# Designing a minibinder against a uracil-DNA glycosylase-like protein

The target is a protein from Leptotrichiaceae that contains a uracil-DNA glycosylase-like domain, and the sequence shown may be just one domain of it.

Target: MWKELEYRIRTLSVYRNYKSNEEIMLGQGNRNSKIMLILPDIEKEALENGNILDSNNGKVIQNIFKYLGLDIDNMYITSLYKLDKNFIRYDVNTIEELLDVLITEIMYVNPKYIVTIGEEVFNILISDALGKDNKKMNVNINKCVGNIYEYFEKVLIPIYDIPYISKAKKEEKIKIVDVLKLIKEKNK

The site spans the target's first helix, the helix around Thr104 and the strand and loop around Phe152. The binder has 65 residues.

Starting binder: MTIDEVVEALRRKDFAAADRYREESDLSDKAKQKFRKIVLVARYQNTDESAAKMADLLERLLRSQ

Backbone model:
Amino acid sequence: MWKELEYRIRTLSVYRNYKSNEEIMLGQGNRNSKIMLILPDIEKEALENGNILDSNNGKVIQNIFKYLGLDIDNMYITSLYKLDKNFIRYDVNTIEELLDVLITEIMYVNPKYIVTIGEEVFNILISDALGKDNKKMNVNINKCVGNIYEYFEKVLIPIYDIPYISKAKKEEKIKIVDVLKLIKEKNK
Amino acid sequence: MTIDEVVEALRRKDFAAADRYREESDLSDKAKQKFRKIVLVARYQNTDESAAKMADLLERLLRSQ
Repeated sequence: MWKELEYRIRTLSVYRNYKSNEEIMLGQGNRNSKIMLILPDIEKEALENGNILDSNNGKVIQNIFKYLGLDIDNMYITSLYKLDKNFIRYDVNTIEELLDVLITEIMYVNPKYIVTIGEEVFNILISDALGKDNKKMNVNINKCVGNIYEYFEKVLIPIYDIPYISKAKKEEKIKIVDVLKLIKEKNK
Repeated sequence: MTIDEVVEALRRKDFAAADRYREESDLSDKAKQKFRKIVLVARYQNTDESAAKMADLLERLLRSQ
């Protein structure tokens, strides 16, 4: 079942027109994890190194989870765009294709907690959970971080985009720590 | 149709039978949406292994109602 999903991802129309020799990066880590982390895209360094967190943004993520005492090596980590977003060419079905893949990953892993990085990933999932057909909710992530949402009985936790976190005020960084502590307290 | 029958229907990739069960059910709107997503994944992947995995998830959903 994972090999068939990989084939479908590699053949998506959204990846059809990027330059040759560029590979997509599939989700990595524990496919039976209770915690799933969803990045917005794949940084060039991560792709080159073959490790989804081996990049500048990946280091920030690792530091956050290390601070919280959560074992990031035991998570399932994936991205909305399986490539650097700058190489993506959009067509009429792009968001639907990306969502279909993400739903499949979520159902296969069956996590309890879904942590999303950035506004676009969160908007796509929360819109789907609420039954919005256009998949384009104008959600201000600044009003959402620090709160907990639901994706089909799973705990959905939105986090700011990583470049924003690097510039964030102490209060904003505390919001992230406080909401993610819920995962450790439940130990689920 | 019983829970066992619809779960086995999904395992056989009889997606129409699964859809009919959902439509005729008295499940909550949220349970129906999760049911629909489970069948969507099985239909999207369309393999015996995926259908079996999704049938197991469907059984857990239906018996928790």

All structures and binding changes here come from a computer model judging predicted interfaces, with nothing measured. Each candidate makes swaps in the running best, initially the starting binder, and is compared with it.

## Methionine in place of Gln45

Q: The starting binder has no reliable docked position, so Gln45, on its third helix, has no known partners. What does methionine do here?

A: It is predicted to boost binding greatly, and becomes part of the running best. The binder now docks with Met45 against the target's Glu4, Leu5 and Thr104. A flexible nonpolar chain probably suits Leu5 and its neighbors' carbon atoms better than an amide does.

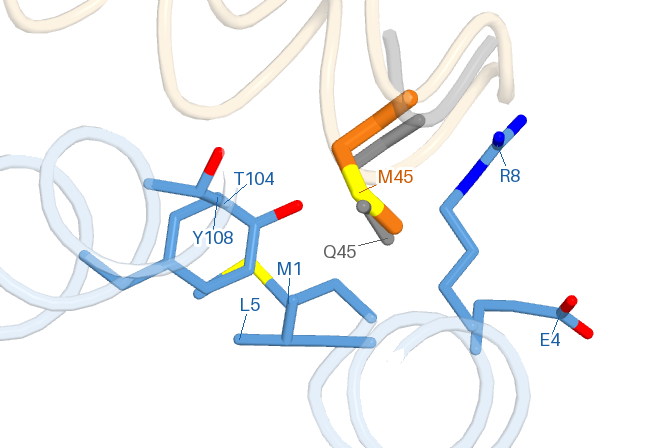
Methionine (orange) in place of Gln45 (gray), with target residues including Glu4, Leu5 and Thr104 in blue. These views use one predicted model apiece and draw its polar contacts as dashes; the text goes by what most predictions agree on, which may be fewer bonds.

## Tryptophan in place of Tyr44, phenylalanine in place of Met54

Q: The binder's Tyr44 touches the target's Arg8 and Asp100, with a backbone hydrogen bond to Arg8. Met54, on the fourth helix, lies against the target's Met107 and Tyr108. How do larger side chains fare?

A: The pair is computed to be unfavorable and is dropped. Both keep their partners, and Trp44 also reaches the target's Leu5 and Val101, but the binder's Ser50 loses its hydrogen bond to Tyr108. Either ring might be nudging the binder out of position.

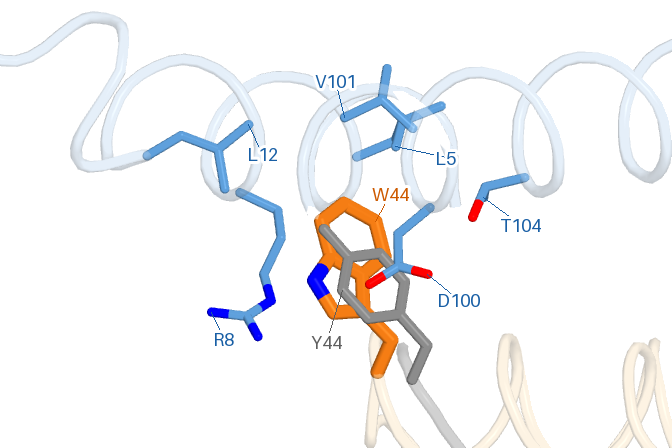
Tryptophan in place of Tyr44, with the target's Leu5, Arg8, Asp100 and Val101.

## Leucine in place of Val41

Q: Val41, on the binder's third helix, nestles against the target's Ile103, Thr104 and Met107. What happens with leucine?

A: The swap is predicted to diminish binding sharply and is discarded. No dependable pose remains, suggesting that this spot has little room for a longer side chain.

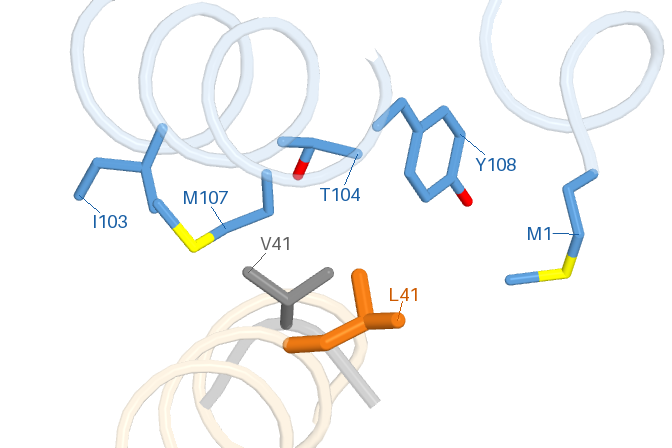
Leucine in place of Val41, with the target's Ile103, Thr104 and Met107.

## Glutamate in place of Met45

Q: The binder's Met45 rests on the target's Glu4, Leu5 and Thr104. What about glutamate?

A: It is computed to be highly unfavorable, so methionine stays. Docking becomes uncertain again, plausibly because a negative charge is costly to bury beside Leu5 and the acidic Glu4.

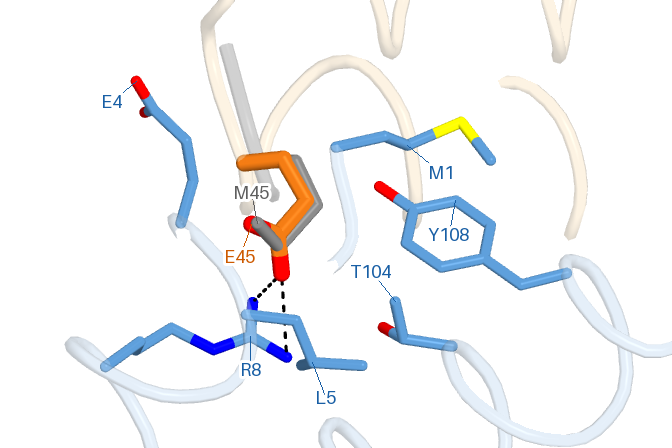
Glutamate in place of Met45, with the target's Glu4, Leu5 and Thr104.

## Aspartate in place of Lys34

Q: Lys34, on the binder's third helix, forms a salt bridge with the target's Glu153. What follows from reversing its charge?

A: The reversal is predicted to boost binding and joins the running best. Asp34 and the binder's Ile38 now lean on the target's Phe152, while Gln33 and Lys37 leave that ring and Thr47 leaves the target's Glu4. The repacking may outweigh having like charges close together at Glu153, though the contacts offer no clear explanation.

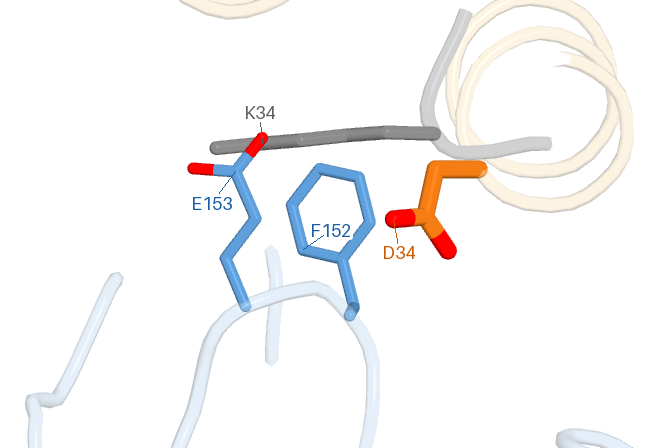
Aspartate in place of Lys34, with the target's Phe152 and Glu153.

## Arginine in place of Lys30

Q: Lys30, also on the binder's third helix, makes a salt bridge with the target's Glu150. How does arginine compare?

A: Predicted binding is essentially unchanged, and lysine stays. Arg30 keeps the bridge and adds a hydrogen bond to Glu150's backbone, so either positive side chain seems adequate.

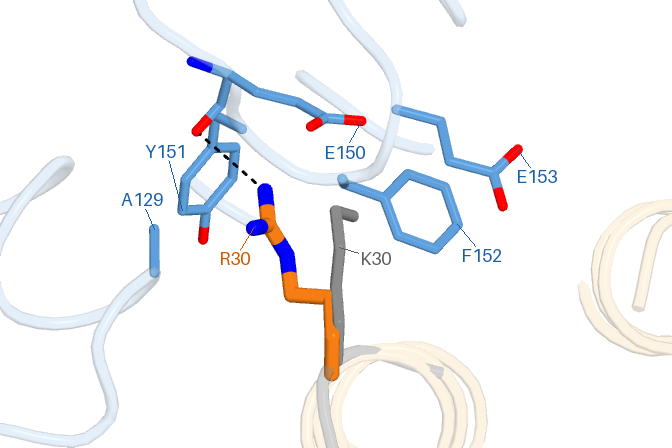
Arginine in place of Lys30, with the target's Glu150 and its neighbors.

## Valine in place of Asp34, alanine in place of Met54

Q: The binder's Asp34 touches the target's Phe152 near Glu153, and Met54 covers the target's Met107 and Tyr108. What do these swaps do together?

A: They are computed to be strongly unfavorable, and neither is kept. Val34 still meets Phe152, but Ala54 makes no lasting contact, and the binder's Ser50 and Ile38 lose their hydrogen bond and packing, respectively. A gap over Met107 and Tyr108 is a plausible cause, though valine may share the blame.

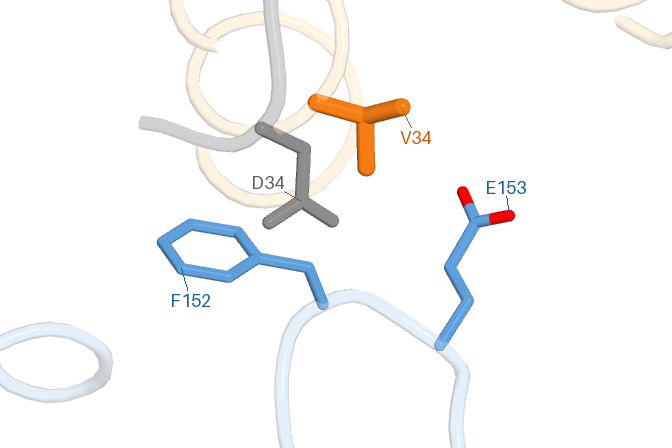
Valine in place of Asp34, with the target's Phe152 and Glu153.

## Phenylalanine in place of Met45

Q: The binder's Met45 currently touches the target's Glu4, Leu5, Arg8 and Thr104. How does an aromatic ring fare there?

A: A steep drop in binding is predicted, so methionine remains. Phe45 keeps those partners and reaches the target's Tyr108, but the binder's Ser50 loses its hydrogen bond and packing there. The rigid ring may crowd Ser50 out, so shape seems to matter alongside hydrophobicity.

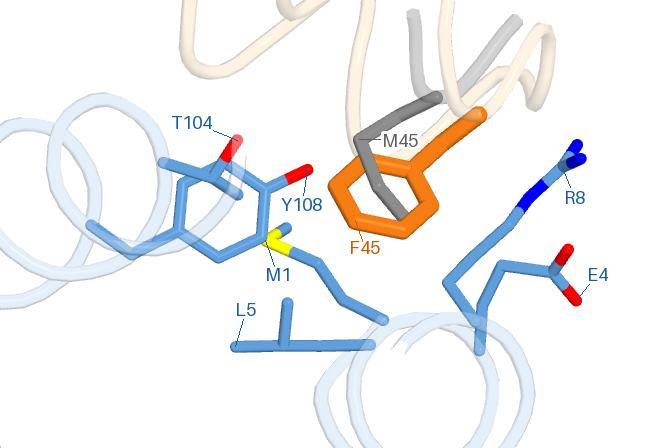
Phenylalanine in place of Met45, with the target's Leu5, Thr104 and Tyr108.

## Methionine in place of Ile38

Q: Ile38, on the binder's third helix, sits against the target's Phe152. What does an unbranched chain do?

A: It is predicted to diminish binding and is set aside. Met38 contacts the target's Met107 instead, while the binder's Lys37 moves onto Phe152. Branched isoleucine perhaps fits the ring better.

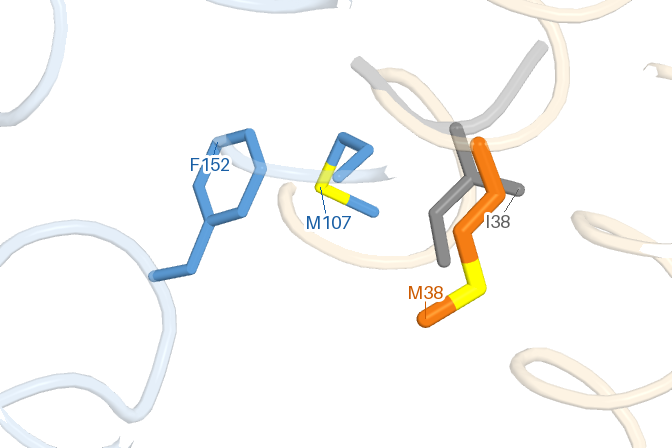
Methionine in place of Ile38, with the target's Met107 and Phe152.

## Threonine in place of Val41

Q: The binder's Val41 touches the target's Ile103, Thr104 and Met107. What about threonine, similar in shape but polar?

A: This swap is computed to be unfavorable, and valine stays. Thr41 keeps Thr104 and Met107 but loses Ile103. Its hydroxyl probably suits this greasy spot less well than a methyl does.

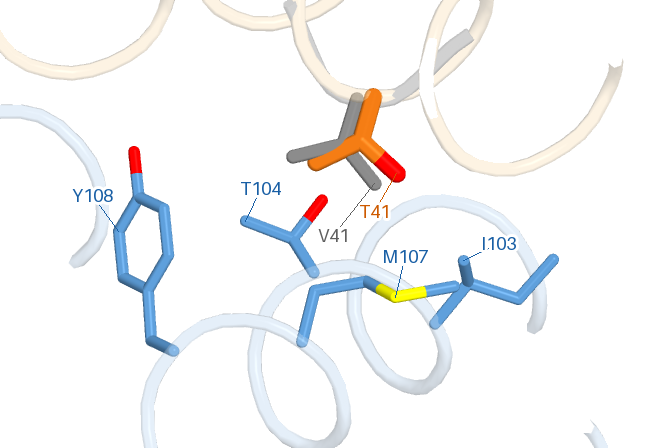
Threonine in place of Val41, with the target's Ile103, Thr104 and Met107.

## Lysine in place of Tyr44, glutamate in place of Arg60

Q: The binder's Tyr44 lies on the target's Arg8 and Asp100, while Arg60, on the fourth helix, only grazes the target's Asn110. What do these swaps bring?

A: Together they are predicted to boost binding substantially, and both enter the running best. Lys44 forms a salt bridge with Asp100, despite lying against the positive Arg8, and Glu60 hydrogen-bonds to Asn110. The binder's Ser64 gains a hydrogen bond to the target's Glu153, while some packing shifts, including Val41 leaving the target's Ile103. The new polar pairings probably help, but neither swap can be credited alone.

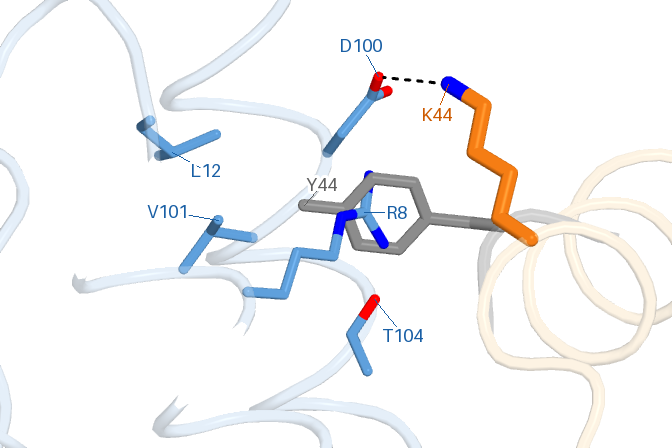
Lysine in place of Tyr44, with the target's Arg8 and Asp100.

## Aspartate in place of Gln33

Q: Gln33, on the binder's third helix, just brushes the target's Ala129 and Gly131. What does aspartate change?

A: The swap is computed to be roughly neutral and is not kept. Asp33 only skims the target's Asp128, so this position probably contributes little.

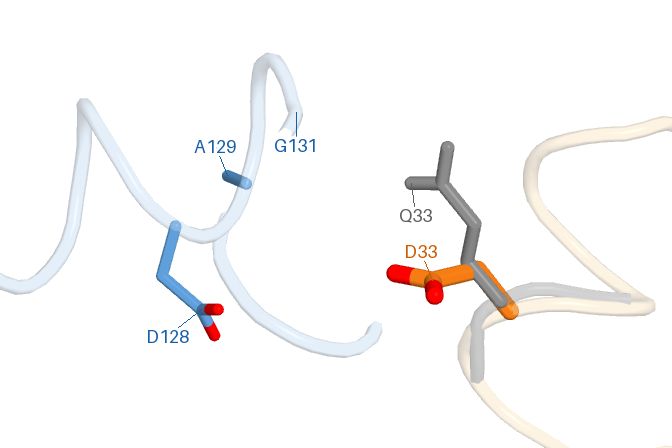
Aspartate in place of Gln33, with the target's Asp128, Ala129 and Gly131.

## Serine in place of Asp34, arginine in place of Lys37

Q: The binder's Asp34 rests on the target's Phe152, and Lys37 forms a salt bridge with the target's Asp128. How does this pair fare?

A: It is predicted to diminish binding and is dropped. Arg37 keeps the bridge, but Ser34 hardly reaches Phe152. The binder's Ile38 leaves that ring, and its Ser64 and Gln65 lose hydrogen bonds to the target's Glu153. Either swap could be loosening this edge.

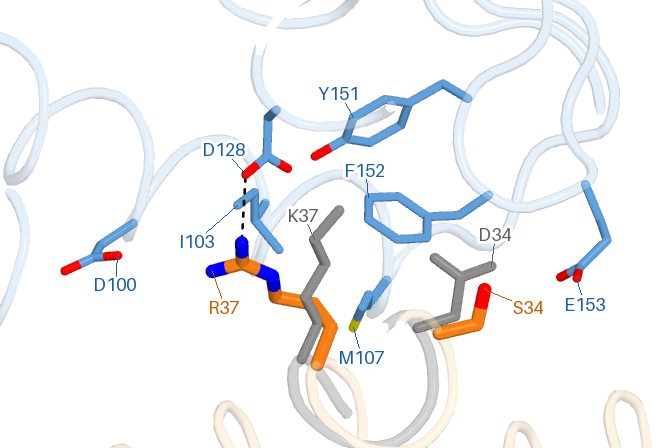
Serine in place of Asp34 and arginine in place of Lys37, with the target's Asp128, Phe152 and Glu153.

## Leucine in place of Lys53

Q: Lys53, on the binder's fourth helix, lies along the target's Met1 and Tyr108. What happens with leucine?

A: It is computed to be very unfavorable, so lysine stays. Leu53 touches the same partners, and the binder's Lys44 stops packing against the target's Arg8. These contacts do not explain so large an effect.

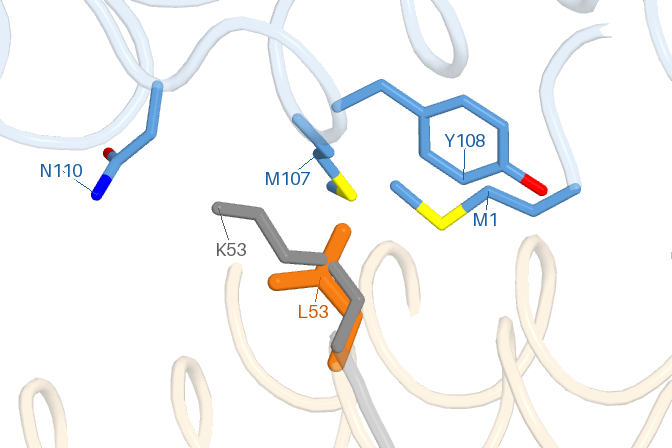
Leucine in place of Lys53, with the target's Met1 and Tyr108.

## Serine in place of Lys53, histidine in place of Gln65

Q: The binder's Lys53 touches the target's Met1 and Tyr108, and its terminal Gln65 hydrogen-bonds to the target's Glu153. What do serine and histidine do?

A: The combination is predicted to diminish binding and is not adopted. His65 keeps the hydrogen bond, but Ser53 reaches only Met1, and the binder's Ser50 stops packing on Tyr108. Reduced cover over Tyr108 may be responsible, though the swaps cannot be separated.

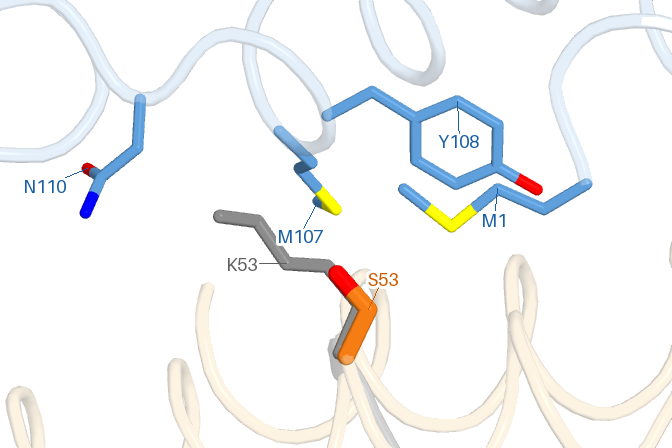
Serine in place of Lys53, with the target's Met1 and Tyr108.

## What this target wants

The overall best carries Asp34, Lys44, Met45 and Glu60. It has a confidently modelled interface and is predicted to bind far better than the starting binder.

Final binder: MTIDEVVEALRRKDFAAADRYREESDLSDKAKQDFRKIVLVARKMNTDESAAKMADLLEELLRSQ

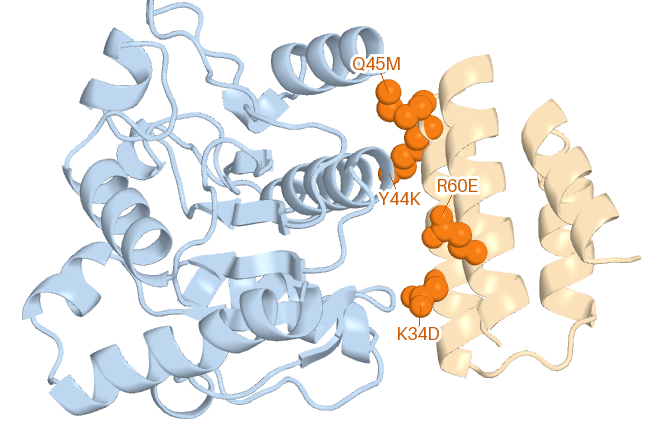
The final complex, with the target pale blue, the binder pale orange and side chains that differ from the start as orange spheres.

The predictions favor a closely fitted nonpolar center on the binder: flexible Met45 against the target's Leu5 and Thr104, compact Val41 against Thr104 and Met107, and branched Ile38 against Met107 and Phe152. The binder's Ser50, Lys53 and Met54 surround the target's Tyr108, and several poorer candidates disturb that arrangement.

Around this center, the favored design pairs binder lysines 30, 37 and 44 with the target's Glu150, Asp128 and Asp100, respectively. Its Asp34 rests on the target's Phe152, its Glu60 hydrogen-bonds to Asn110, and its Ser64 and Gln65 hydrogen-bond to Glu153. Arginine serves about equally at binder position 30, as does aspartate at 33.

On the binder, the predictions argue against glutamine, glutamate or phenylalanine at 45, added length or polarity at 41, methionine at 38 and leucine at 53. Shrinking or enlarging Met54 also looks risky, though both were tried only alongside other swaps.